# Changing a nanobody's side chains against a DUF1905 protein

A tryptophan on a helix marks this site on the DUF1905 domain-containing protein from Actinomycetes. Charged side chains share the helix, and a neighboring strand supplies further aromatic surface. The binder is a nanobody of 117 residues. All structures and outcomes here are predictions, with no input from binding measurements.

Target: MTYELRLPADFGDYAWEVEAKGWFPADVTAPDGTTYRVTFYDPVRLRHDVEADLAAGRTVPIARLIVVERVTADHMARAVARLPESFFR

Starting nanobody: DVQLVESGGGVVQPGGSLRLSCVASGYIFSLDSIGWYRQAPGKEREKVAHILKDGLTLYADSAKGRFTISRDESKNTVYLQMNSLRPEDTAAYYCRALEIEYFRRYWGQGTLVTVSS

Co-folded model of the target and the binder:
């Protein structure tokens, strides 16, 4: 009864670009088959994007935010495996 | 939609240099990176060098120190300067653009690089 991270089949081809950017939108599948879109950030990219939006006078609504040390398949998968069931409520 | 057109391939002796160009057109402002892959006969396609929208460059180990990726934004063109070429650099070189948010990849037609004496 765990959530599963779903990555595109060819993610390995561009994983280094994703890690360097520090941001990735991904799908997470619940045990009942429901799919949720989450947003992964590393702390550096998150701060950059938040500061840029605030400086431009925008609010920063980030749905289903998951912060990881590095935006890699391993860090993302481990984070998804530890999600509480209440995360998507 | 995005279109990529490569040029600059050719035949060169070991130790020589070539500069590849990739001209991008269409809805290019959503692209997160543009870069180069290569595929030698009988081998899998492998990444070479990429440049991100913010200017950060990434190099495969085989390219570090010999290849330089750069961008001219006024021409929507990405260059791969290849120096100190070796026979093992012989391959078809492909430009590839990436849109992370929409999981989209765009590929050029490829340009052939042959390094032989």

Numbering is sequential along each chain and follows no antibody scheme. Each variant is made from, and compared with, the baseline, the best design so far. All changes are in the nanobody, either in its framework or in its binding loops, CDR1 to CDR3.

## D32P

Asp32 in CDR1 lies against the target's Lys21 and forms a salt bridge with it. The sequence containing D32P is predicted to bind much more loosely. No reliable binding position emerges. Proline removes the negative charge and restricts the backbone, and either effect could be responsible.

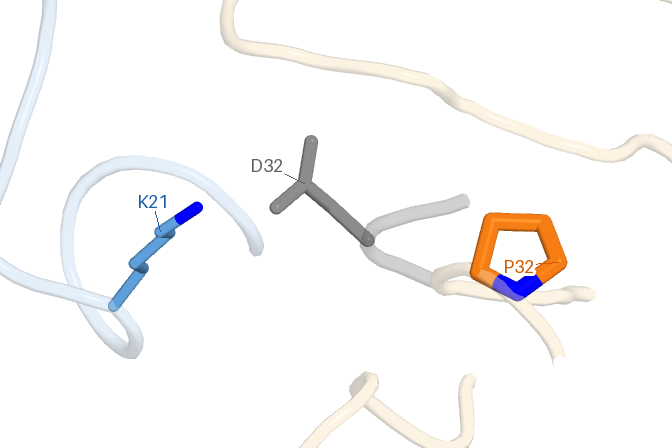
D32P laid onto the earlier design's pose near Lys21, with the old side chain gray, the new one orange and target residues blue. In every panel, a dashed line is a polar contact in that particular model; only those that persist from model to model count as bonds in the text.

## I100W

Ile100 in CDR3 nestles against the target's Val18, Trp23 and Phe24. Once I100W is in the sequence, predicted affinity is far lower, and the nanobody's placement becomes uncertain. Tryptophan is also hydrophobic, so the likely difficulty is shape: its broad, rigid rings may not fit where a compact, branched side chain does.

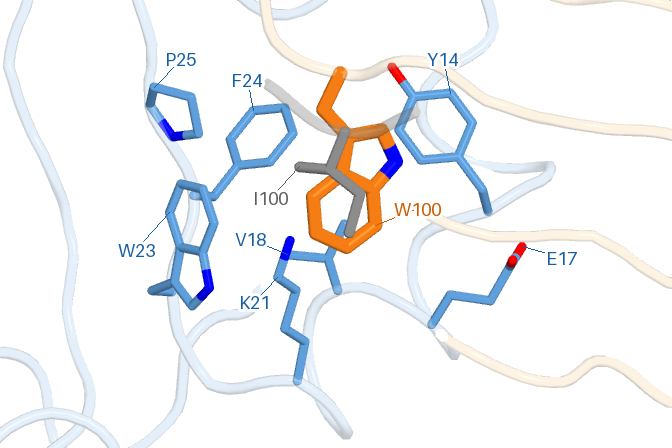
I100W with the target's Val18, Lys21, Trp23 and Phe24.

## I100M, E101K and R105L

These changes all fall in CDR3. Ile100 occupies the hydrophobic patch, Glu101 rests on the target's Trp23, and Arg105 pairs with its Asp10. Against the target, the combination makes for a much worse predicted binder, with no trustworthy pose. Altered shape at 100 and reversed charge at 101 are plausible causes, but this variant cannot separate the three changes.

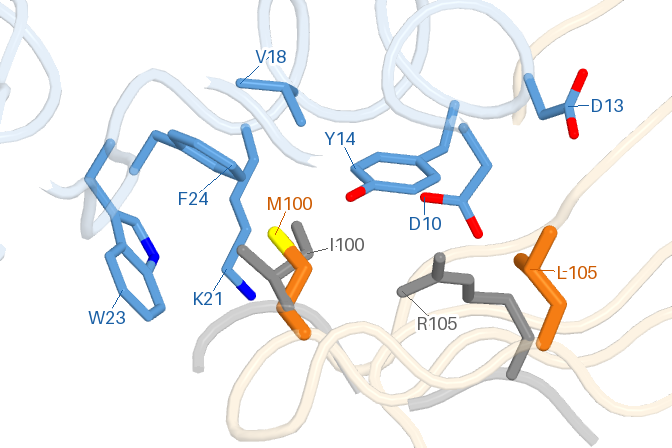
I100M and R105L with the target's Asp10, Tyr14, Val18, Trp23 and Phe24.

## F103Y

Phe103 in CDR3 sits against the target's Pro8, Phe24 and Pro25. The predicted effect of F103Y on binding is an improvement, and the variant becomes the baseline. Tyrosine keeps those contacts and adds a hydrogen bond to the backbone of Pro25. The gain probably comes from adding a polar group without giving up the ring.

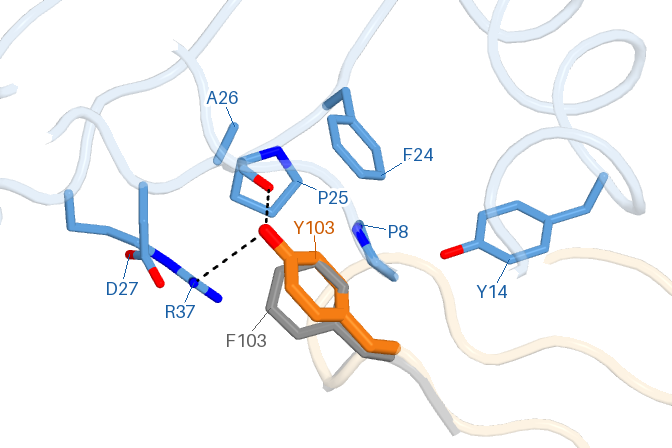
F103Y with the target's Pro8, Phe24, Pro25 and Arg37.

## L56R, E101Y and Y103P

Leu56 in CDR2 touches the target's Ala20, Glu101 meets its Trp23, and Tyr103 holds the contacts just described. Where these changes are made together, predicted affinity drops steeply and the complex cannot be modelled with confidence. Proline removes the ring and hydroxyl at 103 and may distort CDR3, although the other changes could also contribute.

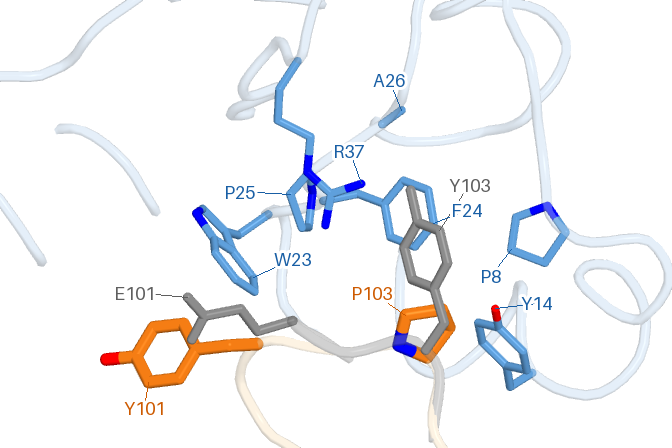
Y103P and E101Y laid onto the earlier design's pose, near the target's Pro8, Trp23, Phe24 and Pro25.

## R105L

In the baseline, Arg105 forms a salt bridge with the target's Asp10 and leans on its Tyr14. The sequence containing R105L is predicted to bind more tightly and is carried forward. Leucine keeps the Tyr14 contact, while the nanobody's His50 gains a hydrogen bond to the target's Glu17.

An exposed salt bridge often contributes little because water competes for both charges, so nonpolar contact may be worth more here. The result also suggests that R105L was not to blame in the earlier combination.

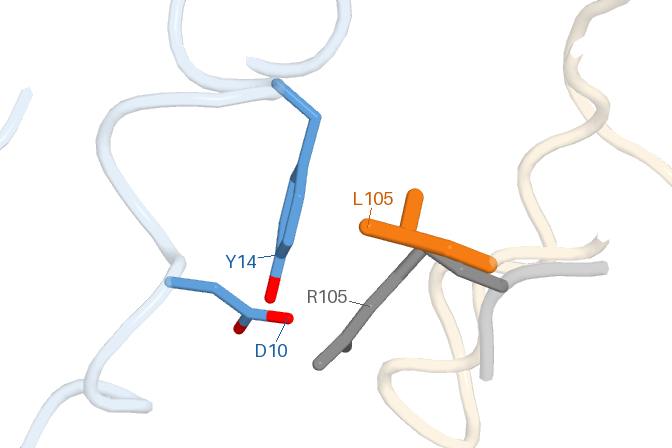
R105L with the target's Asp10 and Tyr14.

## L58Y

Leu58 in CDR2 spans the target's Trp16, Glu17 and Ala20. With L58Y in the sequence, expected affinity is essentially unchanged, and the baseline stands. Tyrosine contacts only Trp16. The nanobody's Tyr37 loses its hydrogen bond to the target's Asp13 backbone, and His50 parts from Glu17. These losses cost surprisingly little, and the contacts do not reveal why.

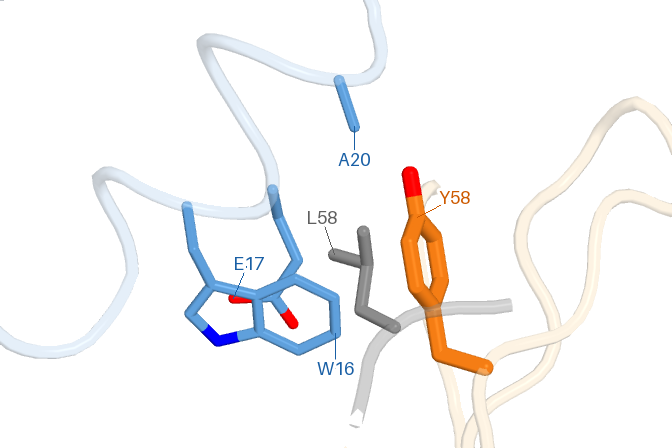
L58Y with the target's Trp16, Glu17 and Ala20.

## Y103R

In this baseline, Tyr103 touches the target's Pro8 and Phe24 and hydrogen bonds to Arg37 and the Pro25 backbone. Y103R makes for a worse predicted binder and is discarded. Arginine retains Pro8 and the Pro25 bond, but loses Phe24 and brings a positive charge close to Arg37. The nanobody's Glu101 also loses its backbone hydrogen bond to Arg37. Poorer packing and repulsion probably combine.

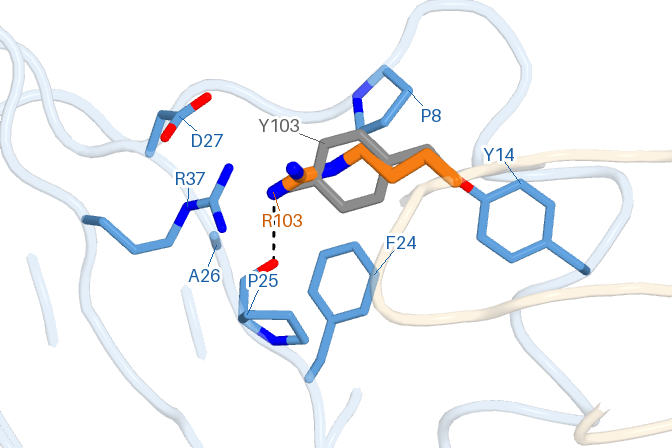
Y103R with the target's Pro8, Phe24, Pro25 and Arg37.

## S33G

Ser33 in CDR1 touches and hydrogen bonds to the target's Glu17. Judged against the baseline, the computed effect of S33G is about neutral, so serine stays. Glycine makes no lasting contact, but the nanobody's framework Tyr37 gains hydrogen bonds to the target's Trp16 and Glu17. These may compensate for the missing hydroxyl.

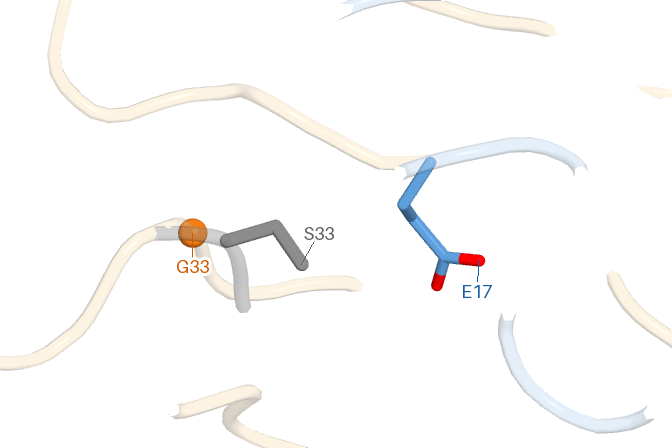
S33G with the target's Glu17.

## L58Q

Leu58 again starts against the target's Trp16, Glu17 and Ala20. Where L58Q is made, predicted affinity is roughly preserved, and leucine is retained. Glutamine keeps Trp16 and Ala20. The nanobody's Tyr37 trades its bond to the Asp13 backbone for one to Glu17, while His50 loses its Glu17 bond. Position 58 appears tolerant, with Trp16 contact common to every residue tried.

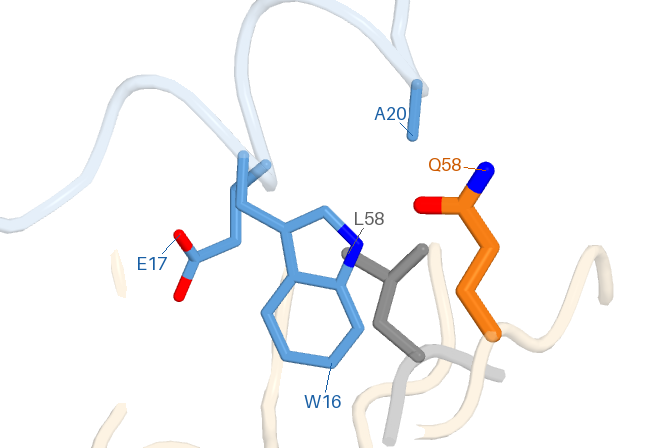
L58Q with the target's Trp16, Glu17 and Ala20.

## I100R

This change returns to Ile100 and its contacts with the target's Val18, Trp23 and Phe24. The sequence containing I100R is predicted to bind far more weakly, without a dependable pose. Arginine is long and charged, and burying it in a hydrophobic patch near the target's Lys21 is likely to be costly.

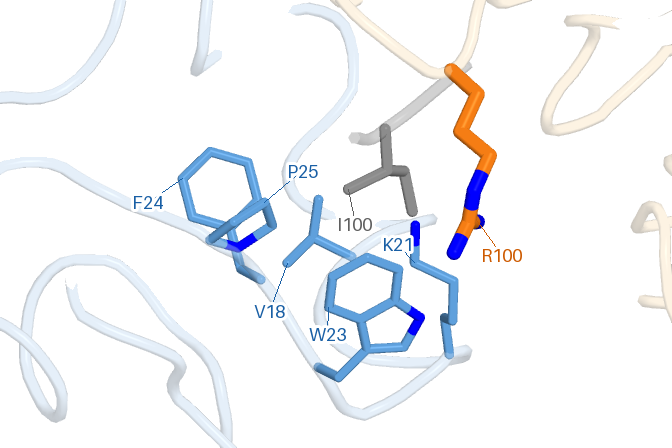
I100R with the target's Val18, Lys21, Trp23 and Phe24.

## L56F, Y59D and I100K

In CDR2, Leu56 meets the target's Ala20 and Tyr59 only grazes its Trp16, while Ile100 fills the patch beside Trp23. Once all three changes are present, expected affinity is much lower and no credible complex emerges. Lysine at 100 is the leading suspect, given the arginine result, but it is not tested alone.

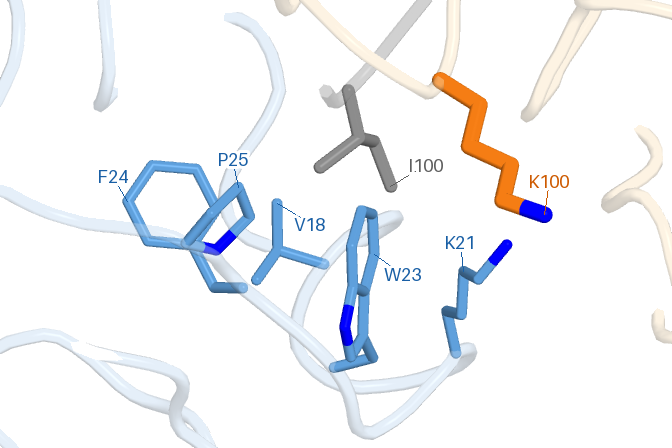
I100K laid onto the earlier design's pose, with the target's Val18, Lys21, Trp23 and Phe24.

## L52D

Leu52 in CDR2 covers the target's Ala20 and Lys21. Against this surface, L52D makes for a worse predicted binder and is dropped. Aspartate leaves both residues and merely brushes the target's Arg45. The nanobody's Ser33, His50 and Leu58 each lose an interaction with Glu17, though Tyr37 gains one. Despite the positive charges nearby, this spot seems to prefer a nonpolar side chain.

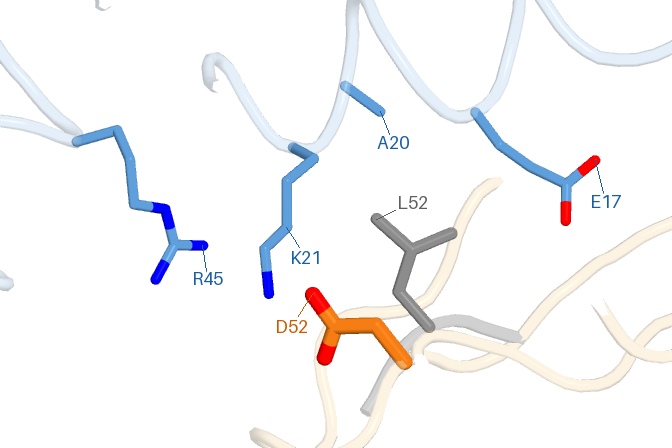
L52D with the target's Glu17, Ala20, Lys21 and Arg45.

## F29D, L52M and Y102R

Phe29 in CDR1 and Tyr102 in CDR3 make no persistent contact with the target, whereas Leu52 lies on its Ala20 and Lys21. The predicted effect of the combination is an improvement, and all three changes enter the baseline.

Met52 keeps leucine's contacts and also reaches Glu17. Asp29 and Arg102 remain uninvolved, and the nanobody's Glu101 loses its backbone bond to the target's Arg37. Methionine's flexible reach is an attractive explanation, but no change is isolated here.

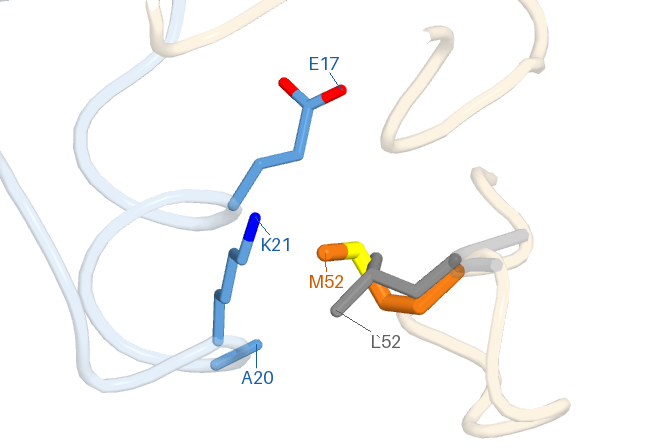
L52M with the target's Glu17, Ala20 and Lys21.

## D29F

This change restores phenylalanine at Asp29, which has no regular partner on the target. Where D29F is made, predicted affinity holds about level, so the baseline keeps aspartate. Phenylalanine finds no partner either. The preceding gain therefore probably belongs to L52M, Y102R or both.

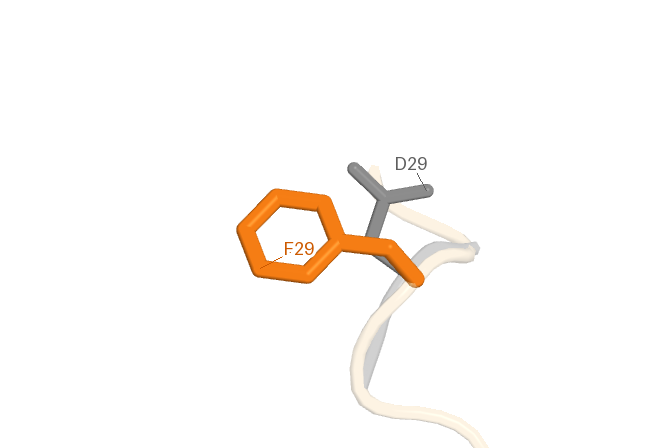
D29F, with no target residue close enough to be drawn.

## S33Q

Ser33 still hydrogen bonds to the target's Glu17. The sequence containing S33Q is predicted to bind much less tightly and is set aside. Glutamine touches Glu17 without that bond, and the nanobody's Met52 and Leu58 both lose contact with Glu17. Since glycine was tolerated earlier, crowding is a likelier cause than the missing bond alone.

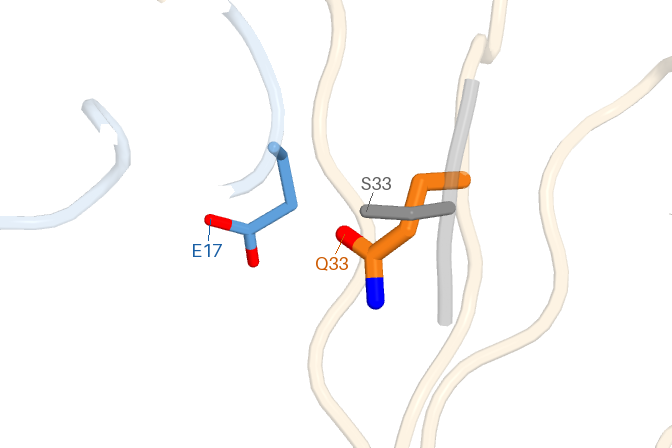
S33Q with the target's Glu17.

## H50G

His50 in CDR2 presses against the target's Trp16 and Glu17 and hydrogen bonds to the latter. Once H50G is in the sequence, predicted affinity is higher, giving a new baseline. Glycine only skims Trp16, but the nanobody's Tyr37 gains hydrogen bonds to Trp16 and Glu17.

Removing the ring may let the target's helix settle more comfortably against the framework. The same Tyr37 bonds appeared with S33G without a gain, so they are probably only part of the explanation.

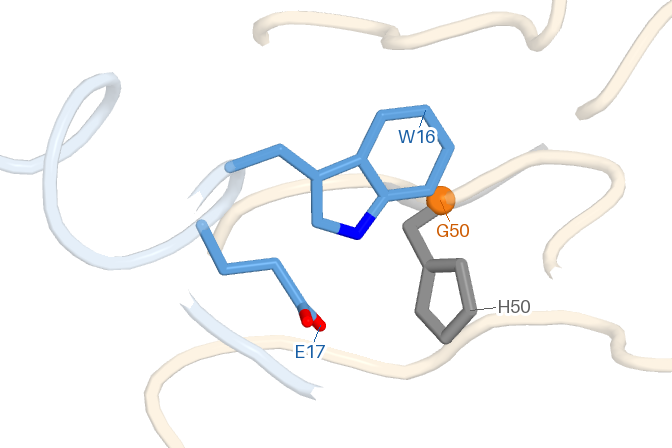
H50G with the target's Trp16 and Glu17.

## Y103M

Tyr103 now contacts the target's Pro8, Phe24 and Pro25 and bonds to the Pro25 backbone. Y103M makes for a worse predicted binder, so tyrosine stays. Methionine keeps Pro8 and Phe24 but loses both interactions with Pro25. Together with the phenylalanine and arginine results, this suggests that the position benefits from both a ring and a hydrogen bond donor.

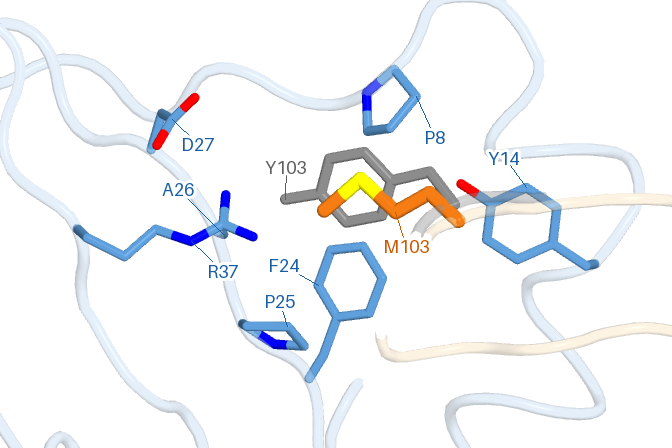
Y103M with the target's Pro8, Phe24 and Pro25.

## The design with F29D, H50G, L52M, Y102R, F103Y and R105L

The H50G baseline is the best design overall. It is predicted to bind far better than the starting nanobody, and its interface is modelled with confidence.

Final nanobody: DVQLVESGGGVVQPGGSLRLSCVASGYIDSLDSIGWYRQAPGKEREKVAGIMKDGLTLYADSAKGRFTISRDESKNTVYLQMNSLRPEDTAAYYCRALEIERYRLYWGQGTLVTVSS

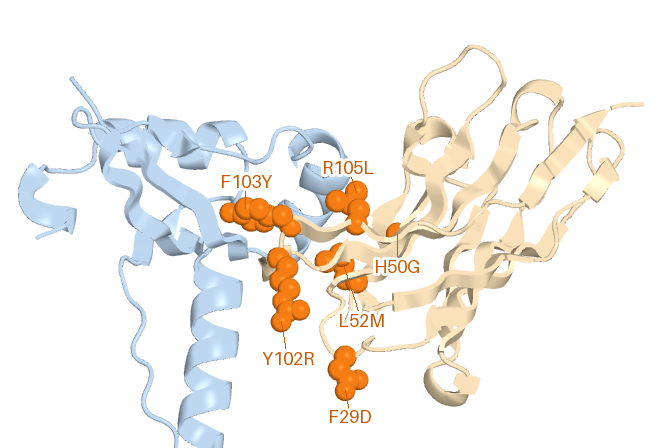
The final complex, with the target pale blue, the nanobody pale orange and side chains that differ from the start shown as orange spheres.

## What the target asks of a binder

The predictions favor a CDR3 that fits the target's hydrophobic surface closely. Position 100 suits isoleucine against Val18, Trp23 and Phe24, and every variant replacing it fares much worse. Position 103 suits tyrosine, which covers Pro8, Phe24 and Pro25 while bonding to the backbone. At 105, leucine against Tyr14 is preferred to a salt bridge with Asp10.

Along the target's helix, the predictions favor room around Trp16 and Glu17: serine or glycine at binder position 33, and glycine at 50. Position 52 suits leucine or methionine over Ala20 and Lys21, while 58 accepts varied chemistry and 29 seems to matter little.

In the final model, the nanobody's Tyr37 and Arg96 also engage Glu17, and its Asp32 and Asp54 pair with the target's Lys21 and Arg45. Of these, only Asp32 is tested, and only against proline.

The changes predicted to be best avoided are bulk or positive charge at 100, arginine or methionine at 103, a long side chain such as glutamine at 33, aspartate at 52 and proline at 32.